# Tuning a minibinder against an Asp23/Gls24 family protein

The starting design is an 80-residue minibinder with three helices. Its target is an Asp23/Gls24 family envelope stress response protein from Nocardioidaceae, or possibly one domain of it. Every structure and binding effect here is a model's prediction, not an experimental result.

Target: MTEDQERRAADAAMLPIVASLGPAGVLGAHWLPDRAGTPVVWIRTATEAGRVAVESYAWVRPQVQVILARLGLPPDKVLALRLEVTSAEAEDRLFEE

Starting design: SKGSKANALLSMVAVKVRRGPTAEELEETLEDLEDAFEYFVENYDLTPEELEELEETYERLRAALRRRIRRARREERAAQ

A model of the two together, with the target as the first chain:
């Protein structure tokens, strides 16, 4: 699988990931690997309390991994997955003095 | 759209540090913001309008992070 094919599969997986995590308060999800090429899914919640809650759920990472695997991402990338969780509330606060 | 998603992702990257970050943690976040910006420019076919919006978002976030870095450095010096 080429890097372009992998990126397209990962981007496509973000829709079912968000749908699956909606009941947990997730509003969005994005694929953005780090400099080393480590797979990272960035998860967005509405509130800071929601971010803390999502980070506390041990089931979230395996659920994201299953969806990525179903979309055809390589097993080594799926196993190496890291999650980053942020909130829209924190985004709004960035510009406060 | 691709531009909307890119702008949202840059905002998410910019706030990854938690409350009370060190200047060093903020500097790492700034590097990650730059990497995210470059990733989108290099890997997605953005229209000129989408690219302009992404550049504006990037510059706003970069400026906000730089202000926080300066504040963190001042606080660290005062604590020594």

The binder's first helix lies across the target's strands, with L9 and M12 against target H30 and W42, and V15 reaching target L94. The second helix runs past target L32, P33 and R35, and the third rests on target L94 and F95. Each variant is made from the best design so far, the incumbent, and compared with it.

Variant 1. M12Q replaces a methionine nestled among target H30, W42, I43, R44 and T86. The substitution is predicted to be harmless but no improvement, and the incumbent stays. Glutamine keeps the same neighbors, hydrogen bonding to H30, T86 and the I43 backbone. Those bonds may offset the cost of burying a polar group.

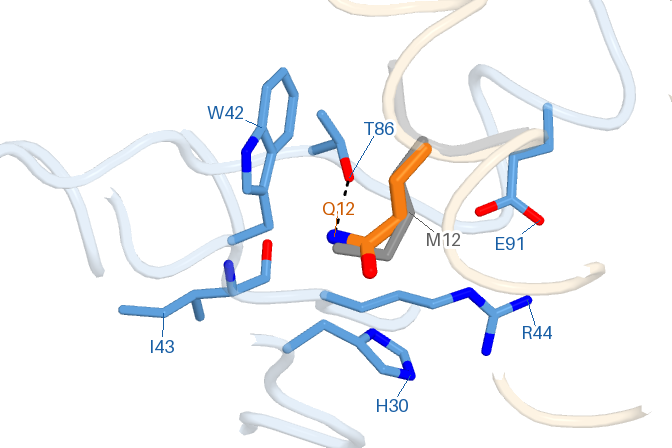
M12Q among target H30, W42, I43, R44 and T86, with the old side chain gray, the new one orange and target residues blue. These views use one predicted model apiece and draw its polar contacts as dashes; the text counts only contacts that most of the models share.

Variant 2. K5R alters a first-helix lysine that leans on target H30. Predicted affinity is essentially unchanged, so lysine remains. Arginine touches the same histidine, and one long, positive side chain seems to serve as well as the other.

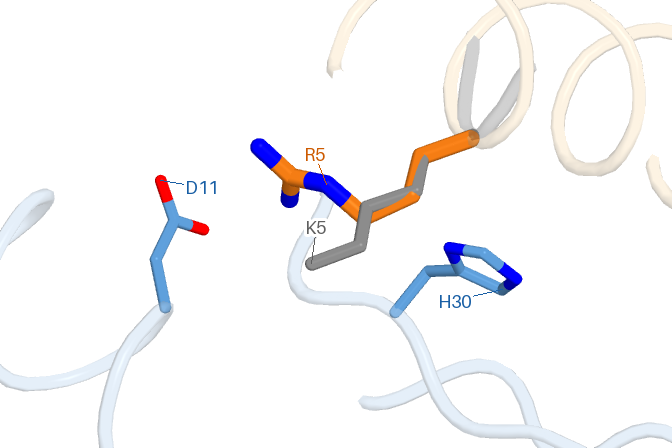
K5R with target D11 and H30.

Variant 3. In the third helix, R71K changes an arginine that only grazes target E97. The computed effect is neutral, and the incumbent stands. Lysine is just as peripheral, so there is probably little to gain or lose.

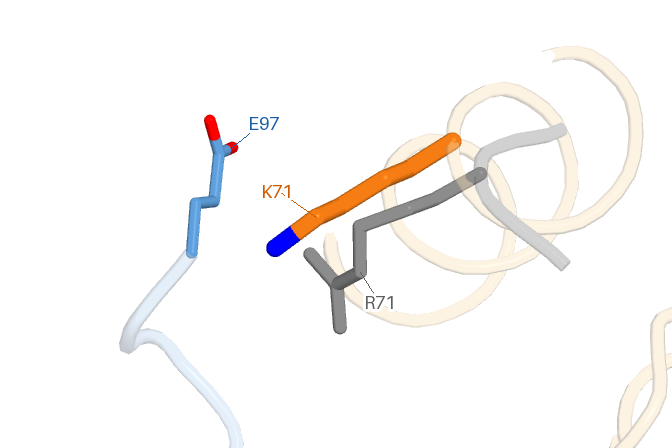
R71K with target E97.

Variant 4. M12R/V13G changes the methionine on the target's strands and the adjacent valine, both of which touch target W42. Predicted affinity decreases sharply, and the pair is dropped. The model cannot place this binder reliably. Arginine would bring positive charge near target R44, while glycine removes a side chain and tends to loosen helices. Either could be responsible.

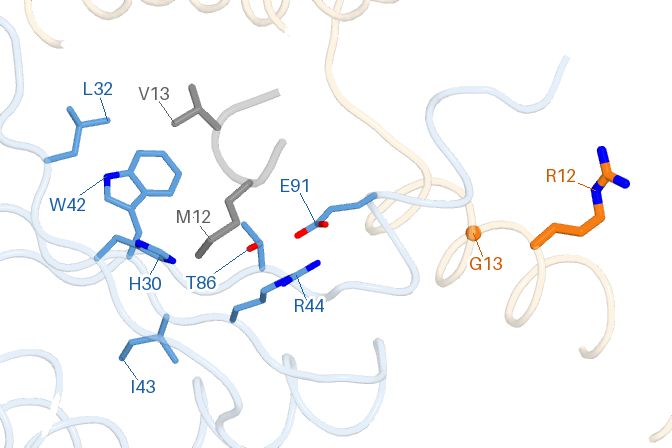
M12R/V13G overlaid on the incumbent's pose, near target H30, W42 and R44.

Variant 5. D35A/Y39F edits the second helix, where D35 forms a salt bridge with target R35 and Y39 lies against target L32 and P33. The combination is computed to be unfavorable and is not kept. Alanine still touches the arginine but cannot pair with its charge, and phenylalanine retains the tyrosine's contacts. Binder R18 gains a hydrogen bond to the target's V85 backbone. Losing the bridge with little to replace it may explain the decline, though the missing hydroxyl could also matter.

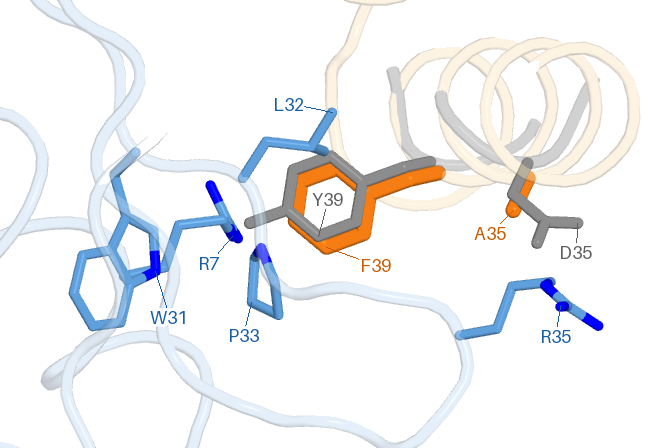
D35A/Y39F with target R7, L32, P33 and R35.

Variant 6. V17P falls in the loop after the first helix, at a valine with no consistent target contact. Predicted affinity increases, making this the new incumbent. Proline has no regular partner either, but the binder shifts: its A8 meets target H30 and its L10 meets target E91 and F95. Meanwhile binder K5 and L9 leave H30, and L9 also leaves target L32. The benefit is presumably indirect, perhaps from a stiffer loop.

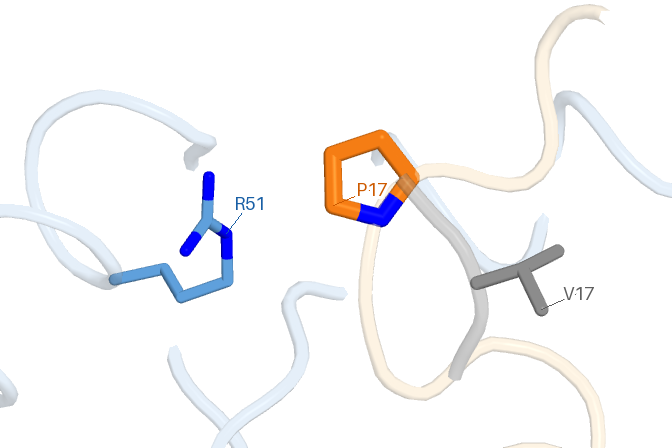
V17P with target R51.

Variant 7. A8G/F40V trims two side chains, an alanine touching target H30 and a phenylalanine touching target L32. This is predicted to be very harmful, and the incumbent holds. No dependable binding arrangement emerges. Both changes remove nonpolar surface and could weaken their helices, and their effects cannot be separated.

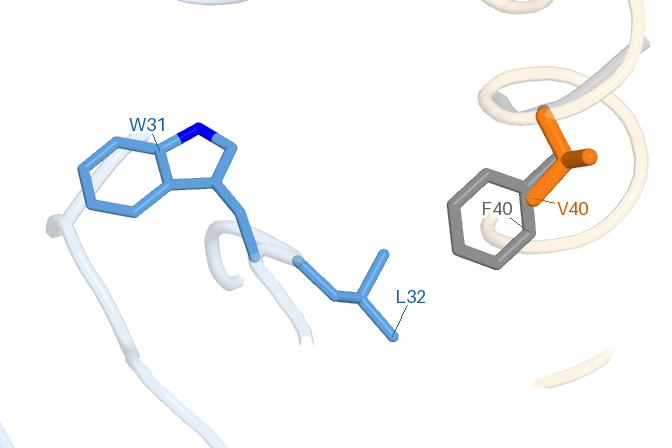
F40V near target W31 and L32, overlaid on the incumbent's pose.

Variant 8. A8T/S11L enlarges the alanine at target H30 and replaces a serine that hydrogen bonds to target E91. The pair is computed to be favorable and joins V17P in the incumbent. Threonine reaches both H30 and target R44, while leucine lies along E91. The binder shifts again, restoring the K5 and L9 contacts lost earlier, as its L10 leaves target E91 and F95 and its M12 leaves target L32. Fuller packing may outweigh the lost hydrogen bond, though neither substitution is tested alone.

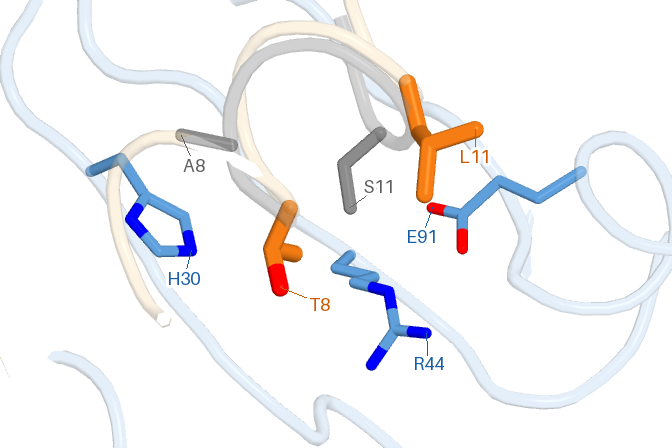
A8T/S11L with target H30, R44 and E91, the old binder overlaid on the new pose.

Variant 9. M12E/R18F replaces the methionine beside target W42 and a loop arginine that sits near target R51 and forms a salt bridge with target E55. A large decrease in predicted affinity rules the pair out. The binder's position becomes uncertain. Since the similarly shaped glutamine is tolerated at position 12, burying a charge is a plausible problem, but so is losing the bridge to E55.

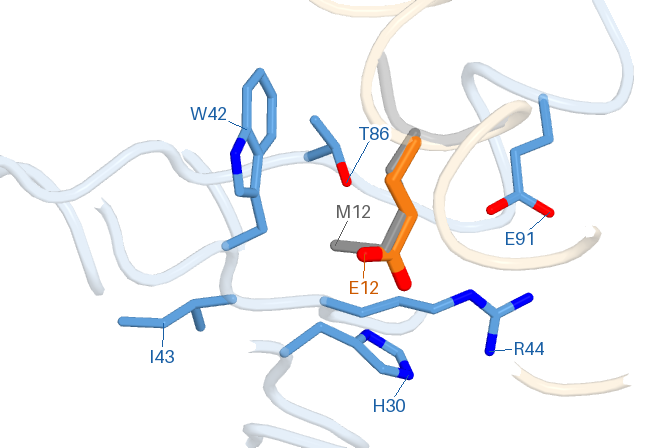
M12E among target H30, W42, I43, R44 and T86.

Variant 10. K5R/M12V combines the earlier swap at the lysine on target H30 with a shorter residue at the central methionine. The result is computed to be strongly unfavorable and is discarded. The model finds no convincing way to dock it. K5R alone was neutral in the starting design, so suspicion falls on valine, which is branched and may lack the reach of methionine or glutamine.

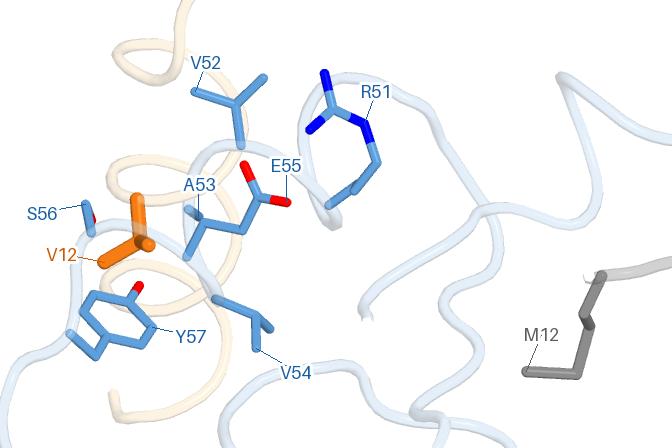
M12V overlaid on the incumbent's pose, with target residues R51 through Y57 drawn.

Variant 11. T8P/K16L changes the threonine against target H30 and R44, along with a lysine that lies on target W42 and pairs with target E84, near the like-charged R82. Predicted affinity decreases steeply, leaving the incumbent in place. The modelled complex is too uncertain to read. Proline could disrupt the first helix, and leucine cannot form the salt bridge.

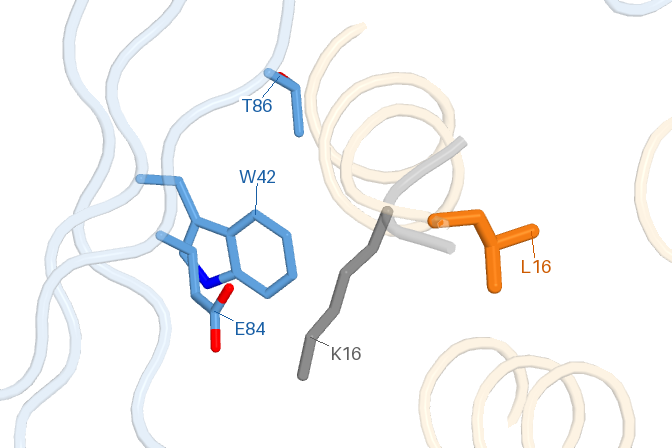
K16L near target W42, E84 and T86, overlaid on the incumbent's pose.

Variant 12. L61F/R68E targets the third helix, where L61 touches target F95 and R68 forms a salt bridge with target E97. These substitutions are predicted to be very harmful together, and neither is retained. Phenylalanine still meets F95, but glutamate has no stable partner. Turning attraction to E97 into repulsion is a likely cost, and the larger ring may add strain.

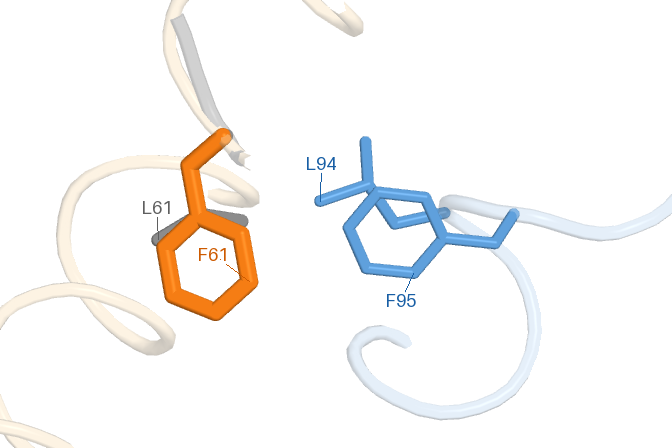
L61F with target L94 and F95.

Variant 13. K5S/D35Y replaces the lysine on target H30 and the aspartate paired with target R35. Predicted affinity increases greatly, and both enter the incumbent. Serine hydrogen bonds to H30. Tyrosine spreads along target L32, P33, D34 and R35, hydrogen bonding to the backbone of P33 and D34. Binder L11, Y39 and R68 gain contacts with target F95, R7 and L94 respectively, while binder A36 leaves target L32. Unlike the earlier alanine, tyrosine seems to offer ample compensation for the salt bridge, although serine may share the credit.

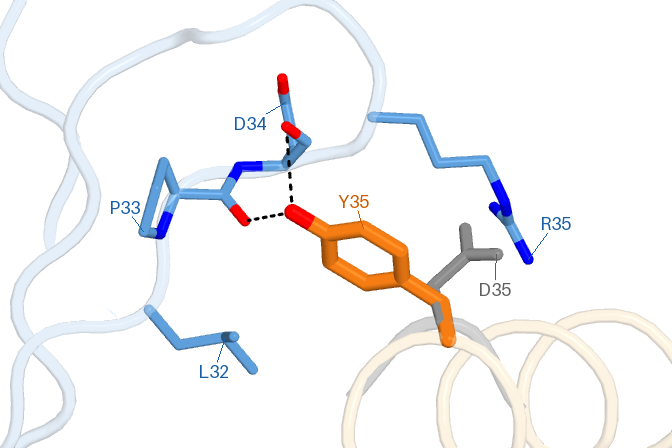
D35Y with target L32, P33, D34 and R35.

Variant 14. L9K/R67F changes a leucine resting on target H30, L32 and W42, and an arginine at the fringe of target E97. The computed effect is strongly unfavorable, so the incumbent stays. The binder adopts a different pose, with lysine making no lasting contact and phenylalanine against target E48, A90 and R93. A charge probably suits the leucine's largely nonpolar patch poorly, and the new ring may also encourage the move.

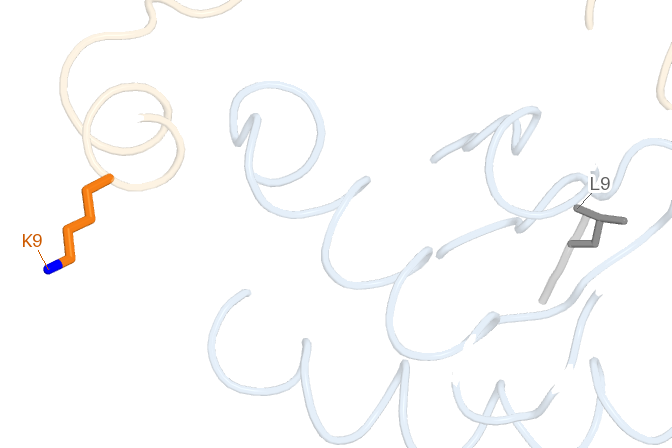
L9K, with the old binder overlaid on the new pose and no target residue near enough to draw.

Variant 15. R19S/N43R replaces a loop arginine near the like-charged target R93 and an asparagine that hydrogen bonds to target R7. Predicted affinity decreases substantially, and the variant is set aside. Serine has no regular contact, and the new arginine pairs with target E3 instead of engaging R7. As the binder shifts, its S5 and L9 lose target H30 and its T8 loses target R44. The new salt bridge apparently fails to repay these losses.

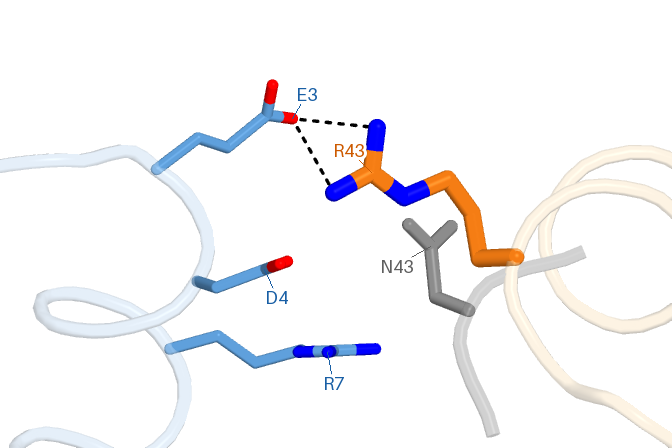
N43R with target E3, D4 and R7.

Variant 16. E31N/R60M changes a glutamate that just brushes target R35 and an arginine lying against target F95. The pair is predicted to be very harmful and is not adopted. The model gives no trustworthy placement, and the old contacts do not readily explain so large an effect.

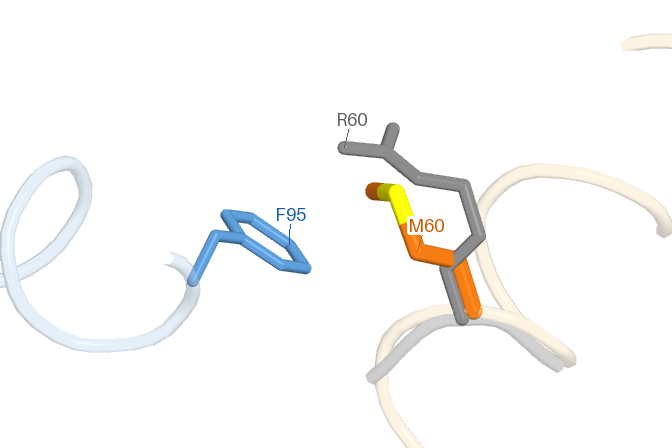
R60M near target F95, overlaid on the incumbent's pose.

The best design overall is variant 13, carrying K5S/A8T/S11L/V17P/D35Y. Its predicted affinity is far above that of the start, and its interface is modelled with confidence.

Final design: SKGSSANTLLLMVAVKPRRGPTAEELEETLEDLEYAFEYFVENYDLTPEELEELEETYERLRAALRRRIRRARREERAAQ

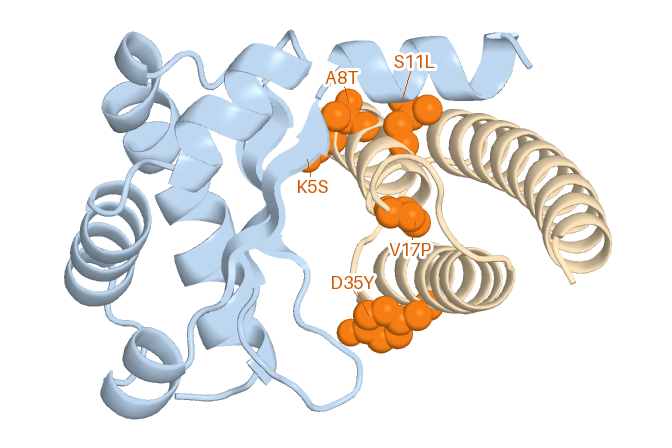
The final complex, with the target pale blue, the binder pale orange and side chains that differ from the start as orange spheres.

For this target, the predictions favor a first helix that covers the strand surface around H30 and W42. That means a leucine at binder position 9 and a long, uncharged side chain at 12, methionine or glutamine. Binder S5 and T8 supply small polar groups at target H30, L11 and V15 supply nonpolar bulk toward target E91, L94 and F95, and proline suits loop position 17.

Around this core, the favored design lays binder Y35 along the target's P33–R35 loop, holds target R7 with binder Y39, N43 and Y44, and covers target F95 with binder R60, L61 and A64. Positive side chains at binder 16, 18 and 68 pair with target E84, E55 and E97. The predictions argue against charge at 9 or 12, valine at 12, glycine or proline within the first helix, and giving up salt bridges without good replacement contacts. These cautions come from paired substitutions, so the part played by each remains an inference.